The binding site on ribosome-binding factor A from Pseudomonadota poses a problem of mixed chemistry. A binder must accommodate a helix bearing both positive and negative charges, a strand lined with small hydroxyl side chains, and a hydrophobic patch of methionine and leucines.

Target sequence: MSKNRPPSQRQLKAGELIRRALSEILAKENIRDPDLQGVSVTISEVRASPDLKHAIVYAAPLGGGDAEKTVKALQRCGSFLRGRLGKEMEMKSTPRLKFVADTSFDTAEDMQRLLNQPQVKQDLGKEY

The starting design is a helical minibinder of 74 residues: SPAVYKLVVSLVKQAIKKFGDDPLKELYNKIVEENLINDSEKMLDYVREAIAEVESPEIKKYLYYIEVIVLKNQ

Folding the sequences together gives this model.
Amino acid sequence: MSKNRPPSQRQLKAGELIRRALSEILAKENIRDPDLQGVSVTISEVRASPDLKHAIVYAAPLGGGDAEKTVKALQRCGSFLRGRLGKEMEMKSTPRLKFVADTSFDTAEDMQRLLNQPQVKQDLGKEY
Amino acid sequence: SPAVYKLVVSLVKQAIKKFGDDPLKELYNKIVEENLINDSEKMLDYVREAIAEVESPEIKKYLYYIEVIVLKNQ
């Protein structure tokens, strides 16, 4: 079978549910890996396998940075993240996670520029 | 949070200026018309609806950044 077959609706739904769950876990958990300290991770896409036993997770650091370093750190935390994903989602089995750097993020620089604009920085008020 | 509200409104406005996409315009209108200054959960729901409706991968990635900003400030 060709790897280029479009995903089923079940795969698309699972991918989006996993993306949302991982985004919440990574935003709210204090992960002790030194390469994730102070890094806000963006999950841009999750591709579930047809049997839903595996998922490819595309990730990058918010505002730019070393995407390969971030992904290596995420992969080191893979078992922890899979465990938290299982608790967050009521699935029969939790997919194994493979993290891949999303190096196509041209918008990372645009976002960093917007965050550094005087009006935007003033609105954040350093409360952030 | 007023600061997060202003940031998200600014980012969505800039995305509309850059891309002009109808789901982005609708997201902006929902945030402003419903005055979501202190309703980060509803803001998150609308951001996620926009993510589902946008077809452009580039615009989706911009919305993913906004989603993270909302999530980290709940």
């Amino acid at each position: 079978m060709s790897k280029n077959r479009p995903p089923s609706q079940r795969q698309l739904k699972a991918g989006e549910l996993i993306r949302r769950a991982l985004s919440e876990i990574l935003a709210k958990e204090n992960i002790r890996d030194p390469d994730l300290q102070g890094v806000s991770v963006t999950i841009s896409e999750v591709r579930a396998s047809p049997d839903l036993k595996h998922a490819i997770v595309y990730a990058a650091p918010l505002g730019g940075g070393d995407a390969e370093k971030t992904v290596k750190a995420l992969q080191r935390c893979g078992s922890f993240l899979r465990g938290r994903l299982g608790k967050e989602m009521e699935m029969k089995s939790t997919p194994r996670l493979k993290f891949v750097a999303d190096t196509s993020f041209d918008t990372a620089e645009d976002m960093q520029r917007l965050l550094n604009q005087p009006q935007v920085k003033q609105d954040l008020g350093k409360e952030y | 949070s007023p600061a997060v509200y202003k940031l998200v409104v600014s980012l969505v406005k800039q995305a509309i200026k850059k891309f002009g996409d109808d789901p982005l315009k609708e997201l902006y209108n929902k945030i402003v018309e419903e005055n979501l200054i202190n309703d980060s959960e509803k803001m998150l729901d609308y951001v996620r609806e926009a993510i589902a409706e946008v077809e452009s991968p580039e615009i989706k990635k911009y919305l993913y950044y906004i989603e993270v900003i909302v999530l980290k400030n709940q």

All structures and effects on binding are a prediction model's estimates, presumably reasonable but not measured. Each variant is compared with the parent sequence, the best design up to that point.

## Variant 1: V68T

Predicted binding with V68T improves greatly. In binder helix 4, V68 rests against T42 on the target strand, and threonine turns this contact into a hydrogen bond. The two side chains are similar in shape, so the gain probably comes from giving the target hydroxyl a partner without adding bulk. V68T enters the parent sequence.

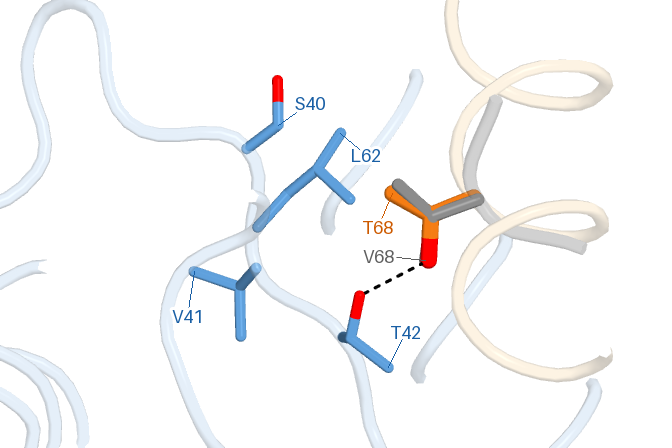
V68T is shown with target S40, V41, T42 and L62, with the old side chain gray, the new one orange and target residues blue. Only one of the repeated predictions is pictured each time, with dashes for its possible hydrogen bonds; a bond that most other predictions lack is treated as absent in the text.

## Variant 2: R48E

With R48E, modelled binding goes down sharply. R48, in binder helix 3, forms a salt bridge with target E24 despite lying near the positive R19 and R20. Glutamate pairs with R19 instead, but gives up E24 and approaches the target's negative E16. Reversing the charge apparently trades one repulsion for another while sacrificing the more useful pairing.

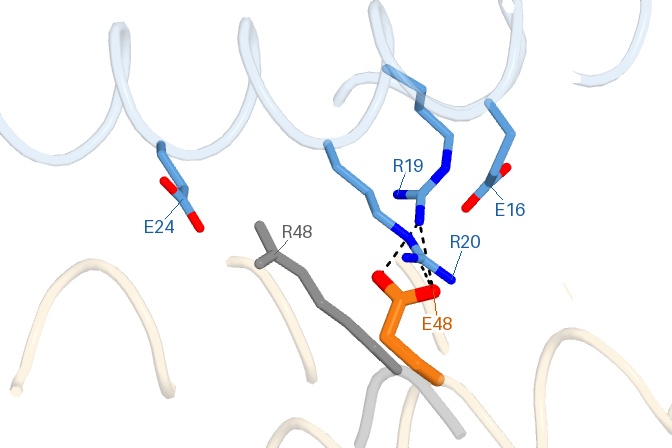
R48E is shown with target E16, R19, R20 and E24.

## Variant 3: L7D

The predicted interaction between the target and the L7D variant suffers. L7, in binder helix 1, nestles among target L115, V120, L124 and Y128. Aspartate retains only L115 and the binder shifts position, consistent with a short, charged side chain fitting poorly in a hydrophobic patch.

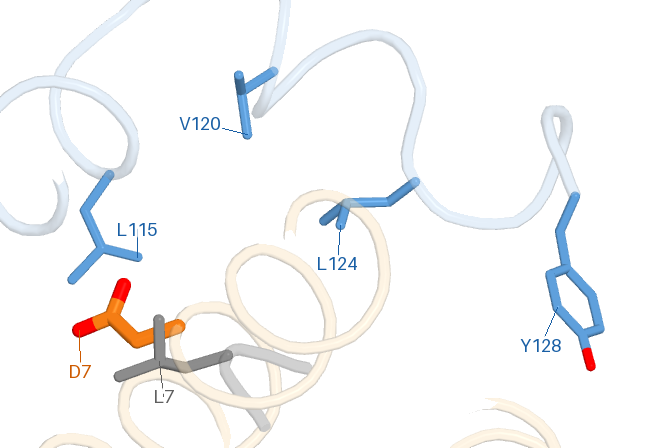
L7D is shown with target L115, V120, L124 and Y128.

## Variant 4: T68Y

Computed binding with T68Y worsens markedly. Tyrosine reaches target A27, S40 and L62 and hydrogen-bonds to S40, but the bond to T42 disappears, as does the contact between binder Y65 and target T42. The ring's wider reach seems a poor exchange for a close polar fit on the strand, and T68 stays.

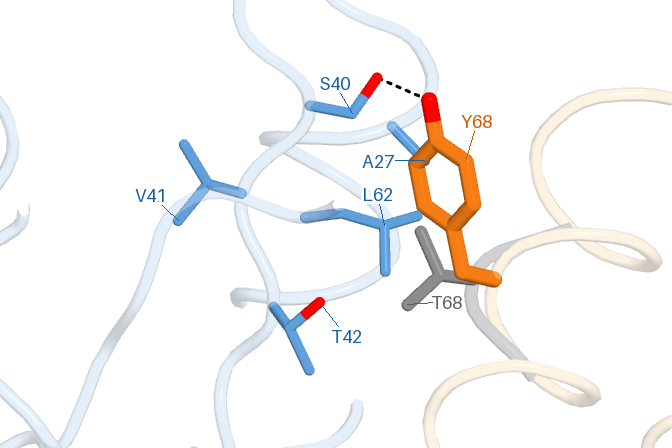
T68Y is shown with target A27, S40, V41, T42 and L62.

## Variant 5: A15L

With A15L, binding is expected to go down. A15 in binder helix 1 has no persistent contact with the target, and leucine only grazes target L114. Binder Y62 also gains a hydrogen bond to target D110, so the contacts do not explain the decline.

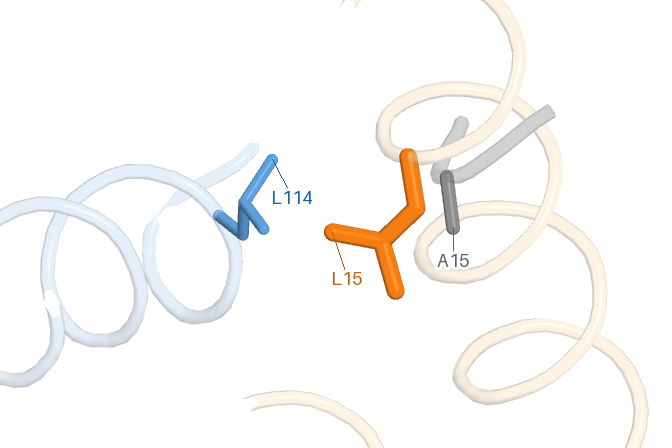
A15L is shown with target L114.

## Variant 6: Y62T

The modelled interaction between the target and the Y62T variant suffers. Both tyrosine and threonine at this helix 4 position touch target M111. The smaller residue may cover the methionine less fully, although the unchanged contact partner leaves the cause uncertain.

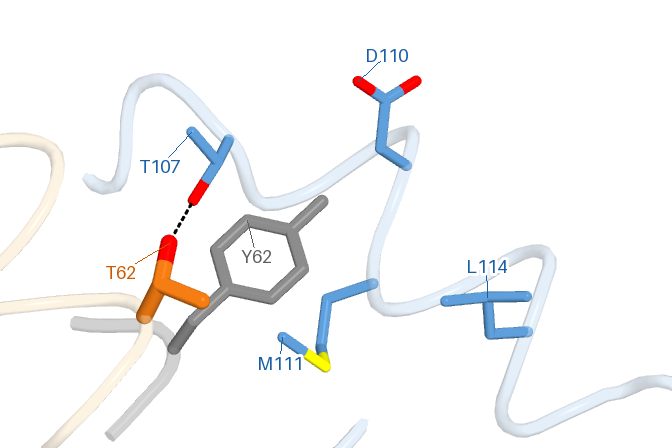
Y62T is shown with target T107, D110, M111 and L114.

## Variant 7: L7W

Predicted binding with L7W worsens. Tryptophan keeps leucine's contacts with target L115 and L124 but loses V120 and Y128. Taken with L7D, this suggests that the patch selects for shape as well as hydrophobicity, with leucine fitting better than either a small acid or a broad ring.

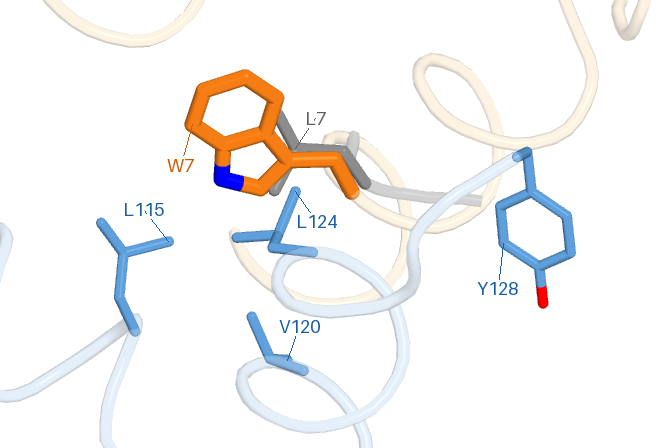
L7W is shown with target L115, V120, L124 and Y128.

## Variant 8: L71N

With L71N, computed binding drops steeply. L71 in binder helix 4 lies against S23 and E24 on the target's charged helix, whereas asparagine meets A27 instead. Binder K72 also loses target A27 and gains a hydrogen bond to S40. Even polar residues expose carbon atoms, which leucine probably covers better than a short amide does.

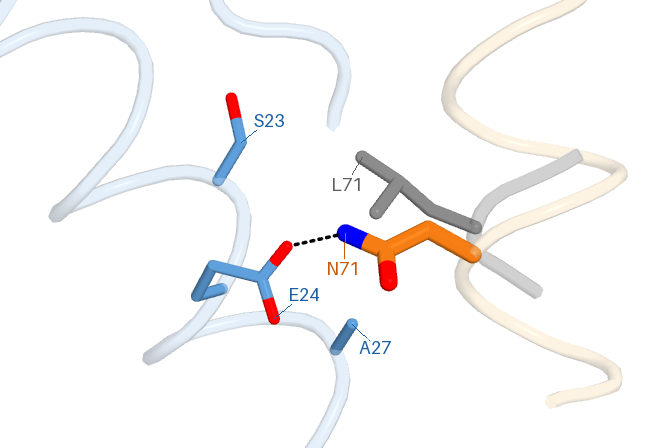
L71N is shown with target S23, E24 and A27.

## Variant 9: N73L

The interaction between the target and the N73L variant is predicted to suffer. N73, at the end of binder helix 4, hydrogen-bonds to target K126. A leucine side chain cannot make that bond and finds no lasting contact in its place, which plausibly accounts for the loss.

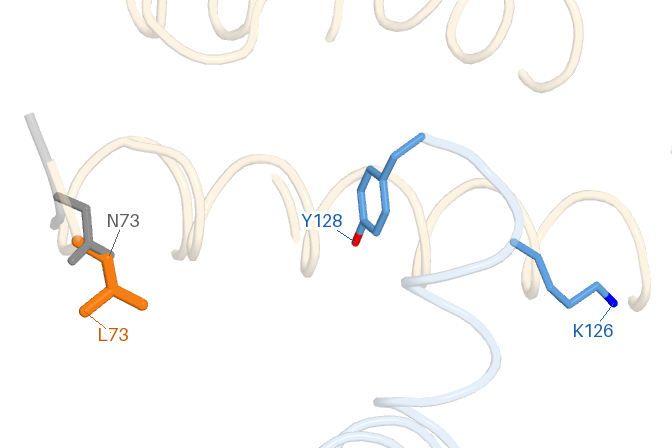
N73L is shown with target K126 and Y128.

## Variant 10: L44Y

Modelled binding with L44Y worsens greatly. L44 in binder helix 3 only brushes target E24, while tyrosine lies against it and forms a hydrogen bond. However, binder R48 loses its salt bridge to E24, and binder Y64 loses its hydrogen bond to the backbone of target S44. The new bond appears to displace more valuable ones.

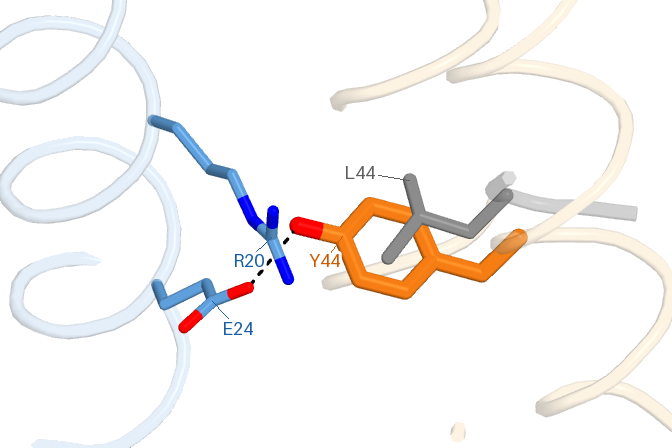
L44Y is shown with target R20 and E24.

## Variant 11: L71Q

With L71Q, predicted binding goes down sharply. Glutamine keeps the contact with target S23 but loses E24, and binder E58 comes near the similarly charged target D106. Both amides fare badly at position 71 despite their different lengths, pointing to a preference for leucine's branched, nonpolar surface.

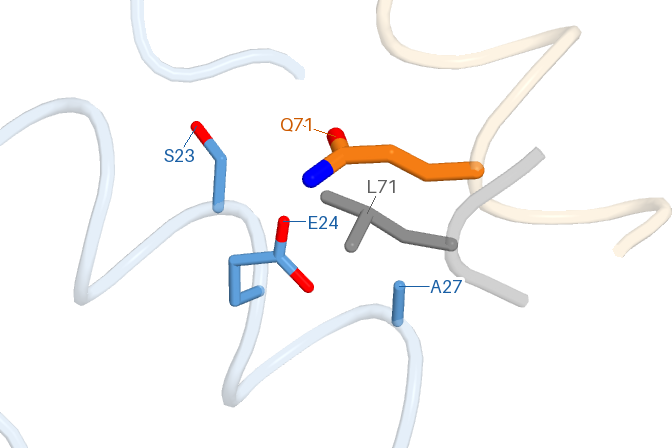
L71Q is shown with target S23, E24 and A27.

## Variant 12: Y65Q

The computed interaction between the target and the Y65Q variant benefits. Y65 in binder helix 4 touches target T42, L62, F105, A108 and M111. Glutamine retains L62, F105 and M111, while binder T68 gains contact with target S40. A slimmer, flexible side chain may let the helix settle more comfortably against the strand. Y65Q joins V68T in the parent sequence.

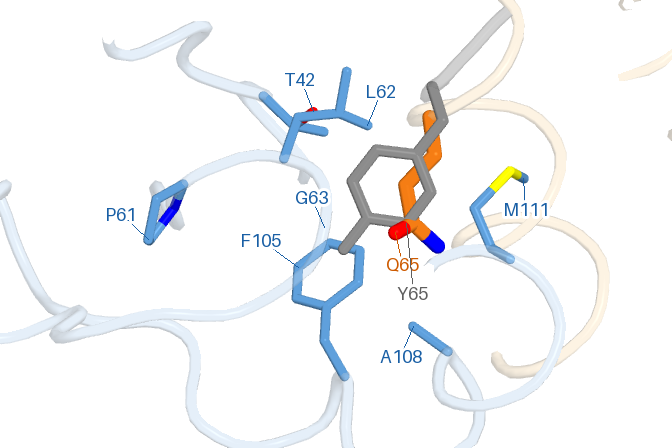
Y65Q is shown with target T42, P61, L62, G63, F105, A108 and M111.

## Variant 13: Q74W

Binding with Q74W is expected to worsen. The binder's terminal Q74 makes only glancing contact with target K28, and tryptophan has no stable partner. Binder K72 also loses contact with target S40. The large ring probably remains exposed and offers nothing to offset that loss.

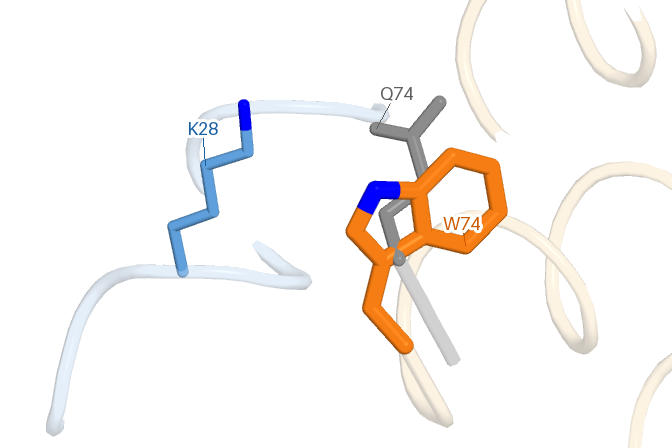
Q74W is shown with target K28.

## Variant 14: K72Y

With K72Y, modelled binding goes up. K72 in binder helix 4 lies against target A27 and S40. Tyrosine preserves these contacts, reaches L26 and hydrogen-bonds to the backbone of V41, while its own backbone bonds to target K126. Binder T68 also fits more closely against target T42. A ring tipped with a hydroxyl seems well suited to this junction of helix and strand. K72Y is carried forward with V68T+Y65Q.

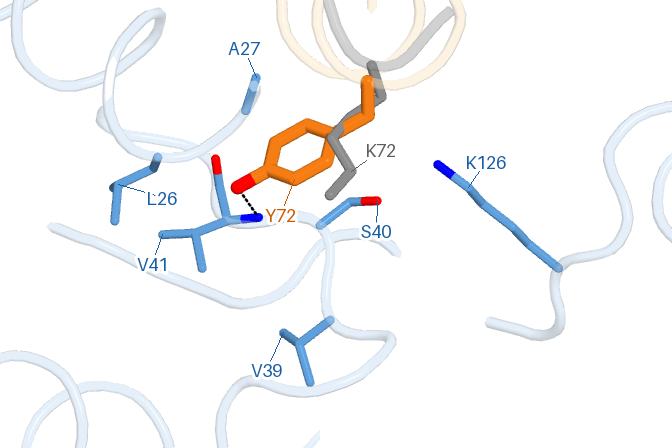
K72Y is shown with target L26, A27, V39, S40, V41 and K126.

## Variant 15: I69K

The predicted interaction between the target and the I69K variant suffers. I69 in binder helix 4 rests on target L62, and lysine keeps that contact while extending to L115. Binder Y72 and N73, however, both lose their hydrogen bonds to target K126, possibly because the added positive charge disfavors that lysine's approach.

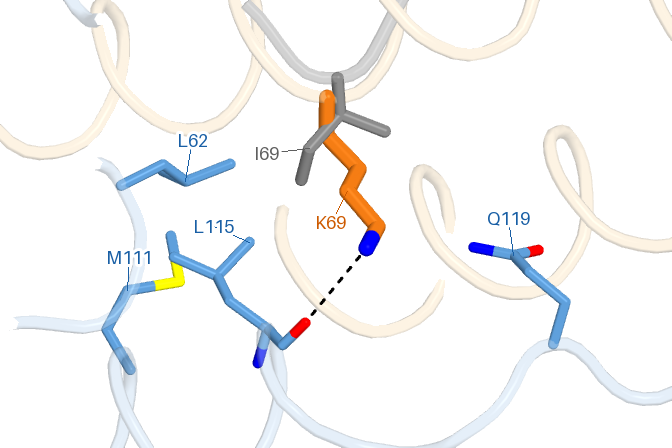
I69K is shown with target L62, M111, L115 and Q119.

## Variant 16: E67R

Computed binding with E67R worsens severely. E67 in binder helix 4 forms a salt bridge with target R19. With arginine there, the binder cannot be placed reliably, so its new contacts are unknown. Loss of the salt bridge is a likely cause, perhaps compounded by repulsion between the arginines.

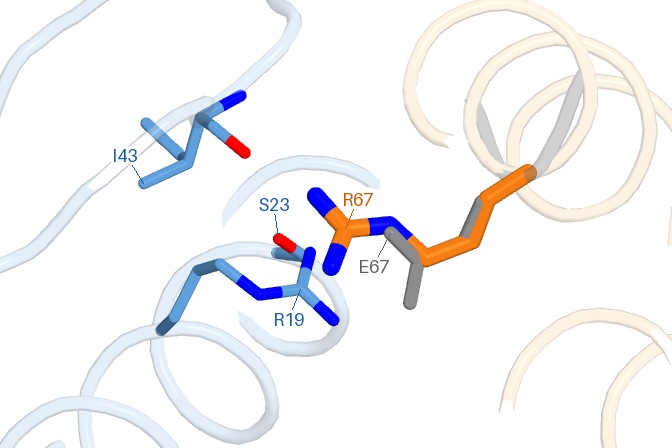
E67R is laid onto the parent's pose, with target R19, S23 and I43.

## Variant 17: R48W

With R48W, predicted binding goes down. Like arginine, tryptophan lies against target R20 and E24, but it cannot form the salt bridge, and binder T68 loses some close contact with target T42. Together with R48E, this suggests that pairing with E24 outweighs the cost of sitting near the target's arginines.

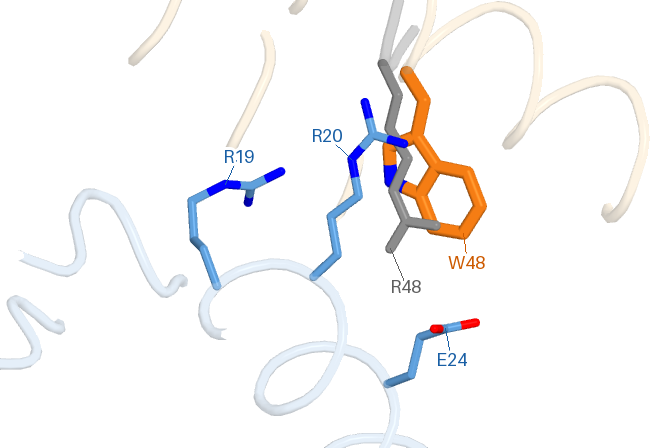
R48W is shown with target R19, R20 and E24.

## Variant 18: T68L

The modelled interaction between the target and the T68L variant suffers heavily. In the parent sequence, T68 fits against target S40, T42 and L62 and hydrogen-bonds to T42. Leucine yields no dependable arrangement of the complex. Since threonine also outperforms valine and tyrosine, this position appears to need both compactness and a hydroxyl.

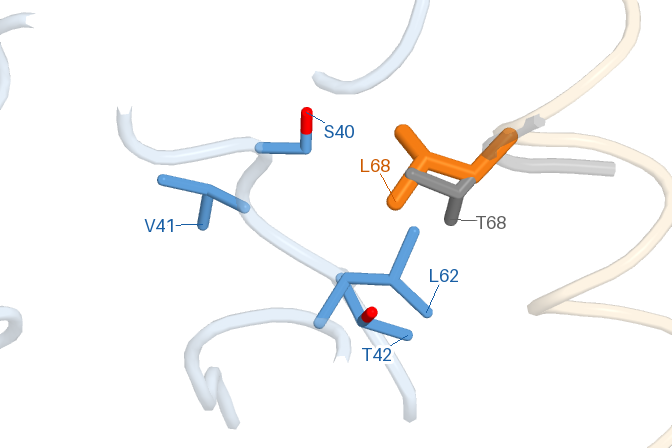
T68L is shown with target S40, V41, T42 and L62.

## Variant 19: E67W

Predicted binding with E67W worsens greatly. Tryptophan removes the charge that pairs with target R19, and the binder's placement again becomes uncertain. A neutral replacement thus fares badly as well as a positive one, which implicates the lost salt bridge, although both also add bulk.

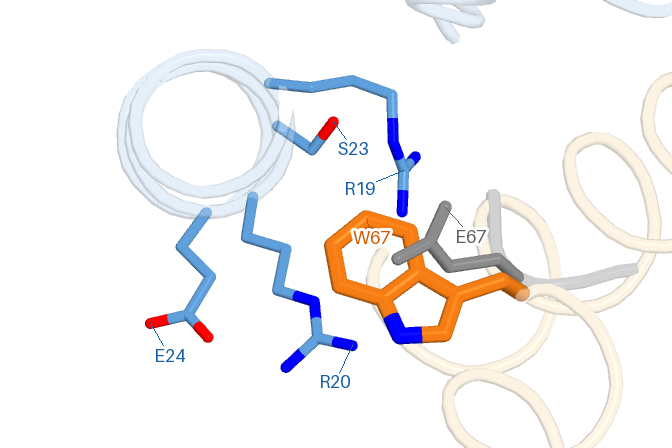
E67W is laid onto the parent's pose, with target R19, R20, S23 and E24.

## What the predictions favor

The best design is V68T+Y65Q+K72Y, with far better predicted binding than the starting design and a confidently modelled interface.

Final sequence: SPAVYKLVVSLVKQAIKKFGDDPLKELYNKIVEENLINDSEKMLDYVREAIAEVESPEIKKYLYQIETIVLYNQ

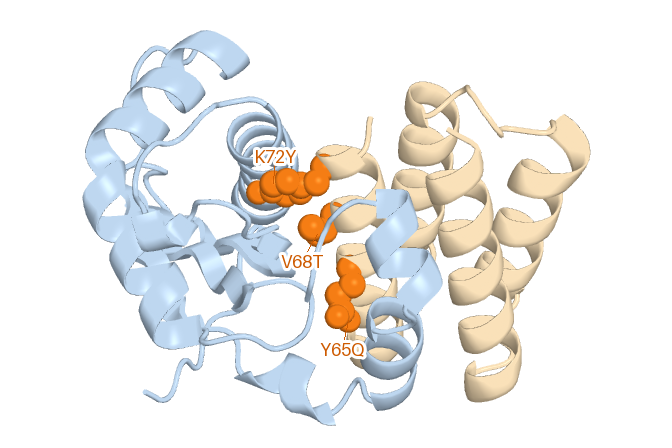
The final complex is shown with the target pale blue, the binder pale orange and the side chains that differ from the start as orange spheres.

Binder helix 4 carries most of the interface. Facing the target strand and its surroundings, the predictions favor a compact hydroxyl side chain at 68, glutamine over tyrosine at 65, and tyrosine at 72 to reach the backbone of target V41. They also favor keeping binder Y62 against target M111, a nonpolar I69 against target L62, and N73 as a hydrogen-bond partner for target K126.

Along the charged helix, the favored pairings are binder E67 with target R19 and binder R48 with target E24, with binder L71 providing nonpolar cover. The hydrophobic patch prefers leucine at binder position 7 among the residues tried. Binder L11, K61 and Y64 also contact the target, but their contributions remain untested.

The predictions disfavor breaking either of those salt bridges, enlarging residue 68, placing amides at 71, or adding charge at 7 or 69. Extra bulk at the peripheral positions 15, 44 and 74 is also unfavorable. On this surface, a new contact seems to help mainly when the established hydrogen bonds and salt bridges stay intact.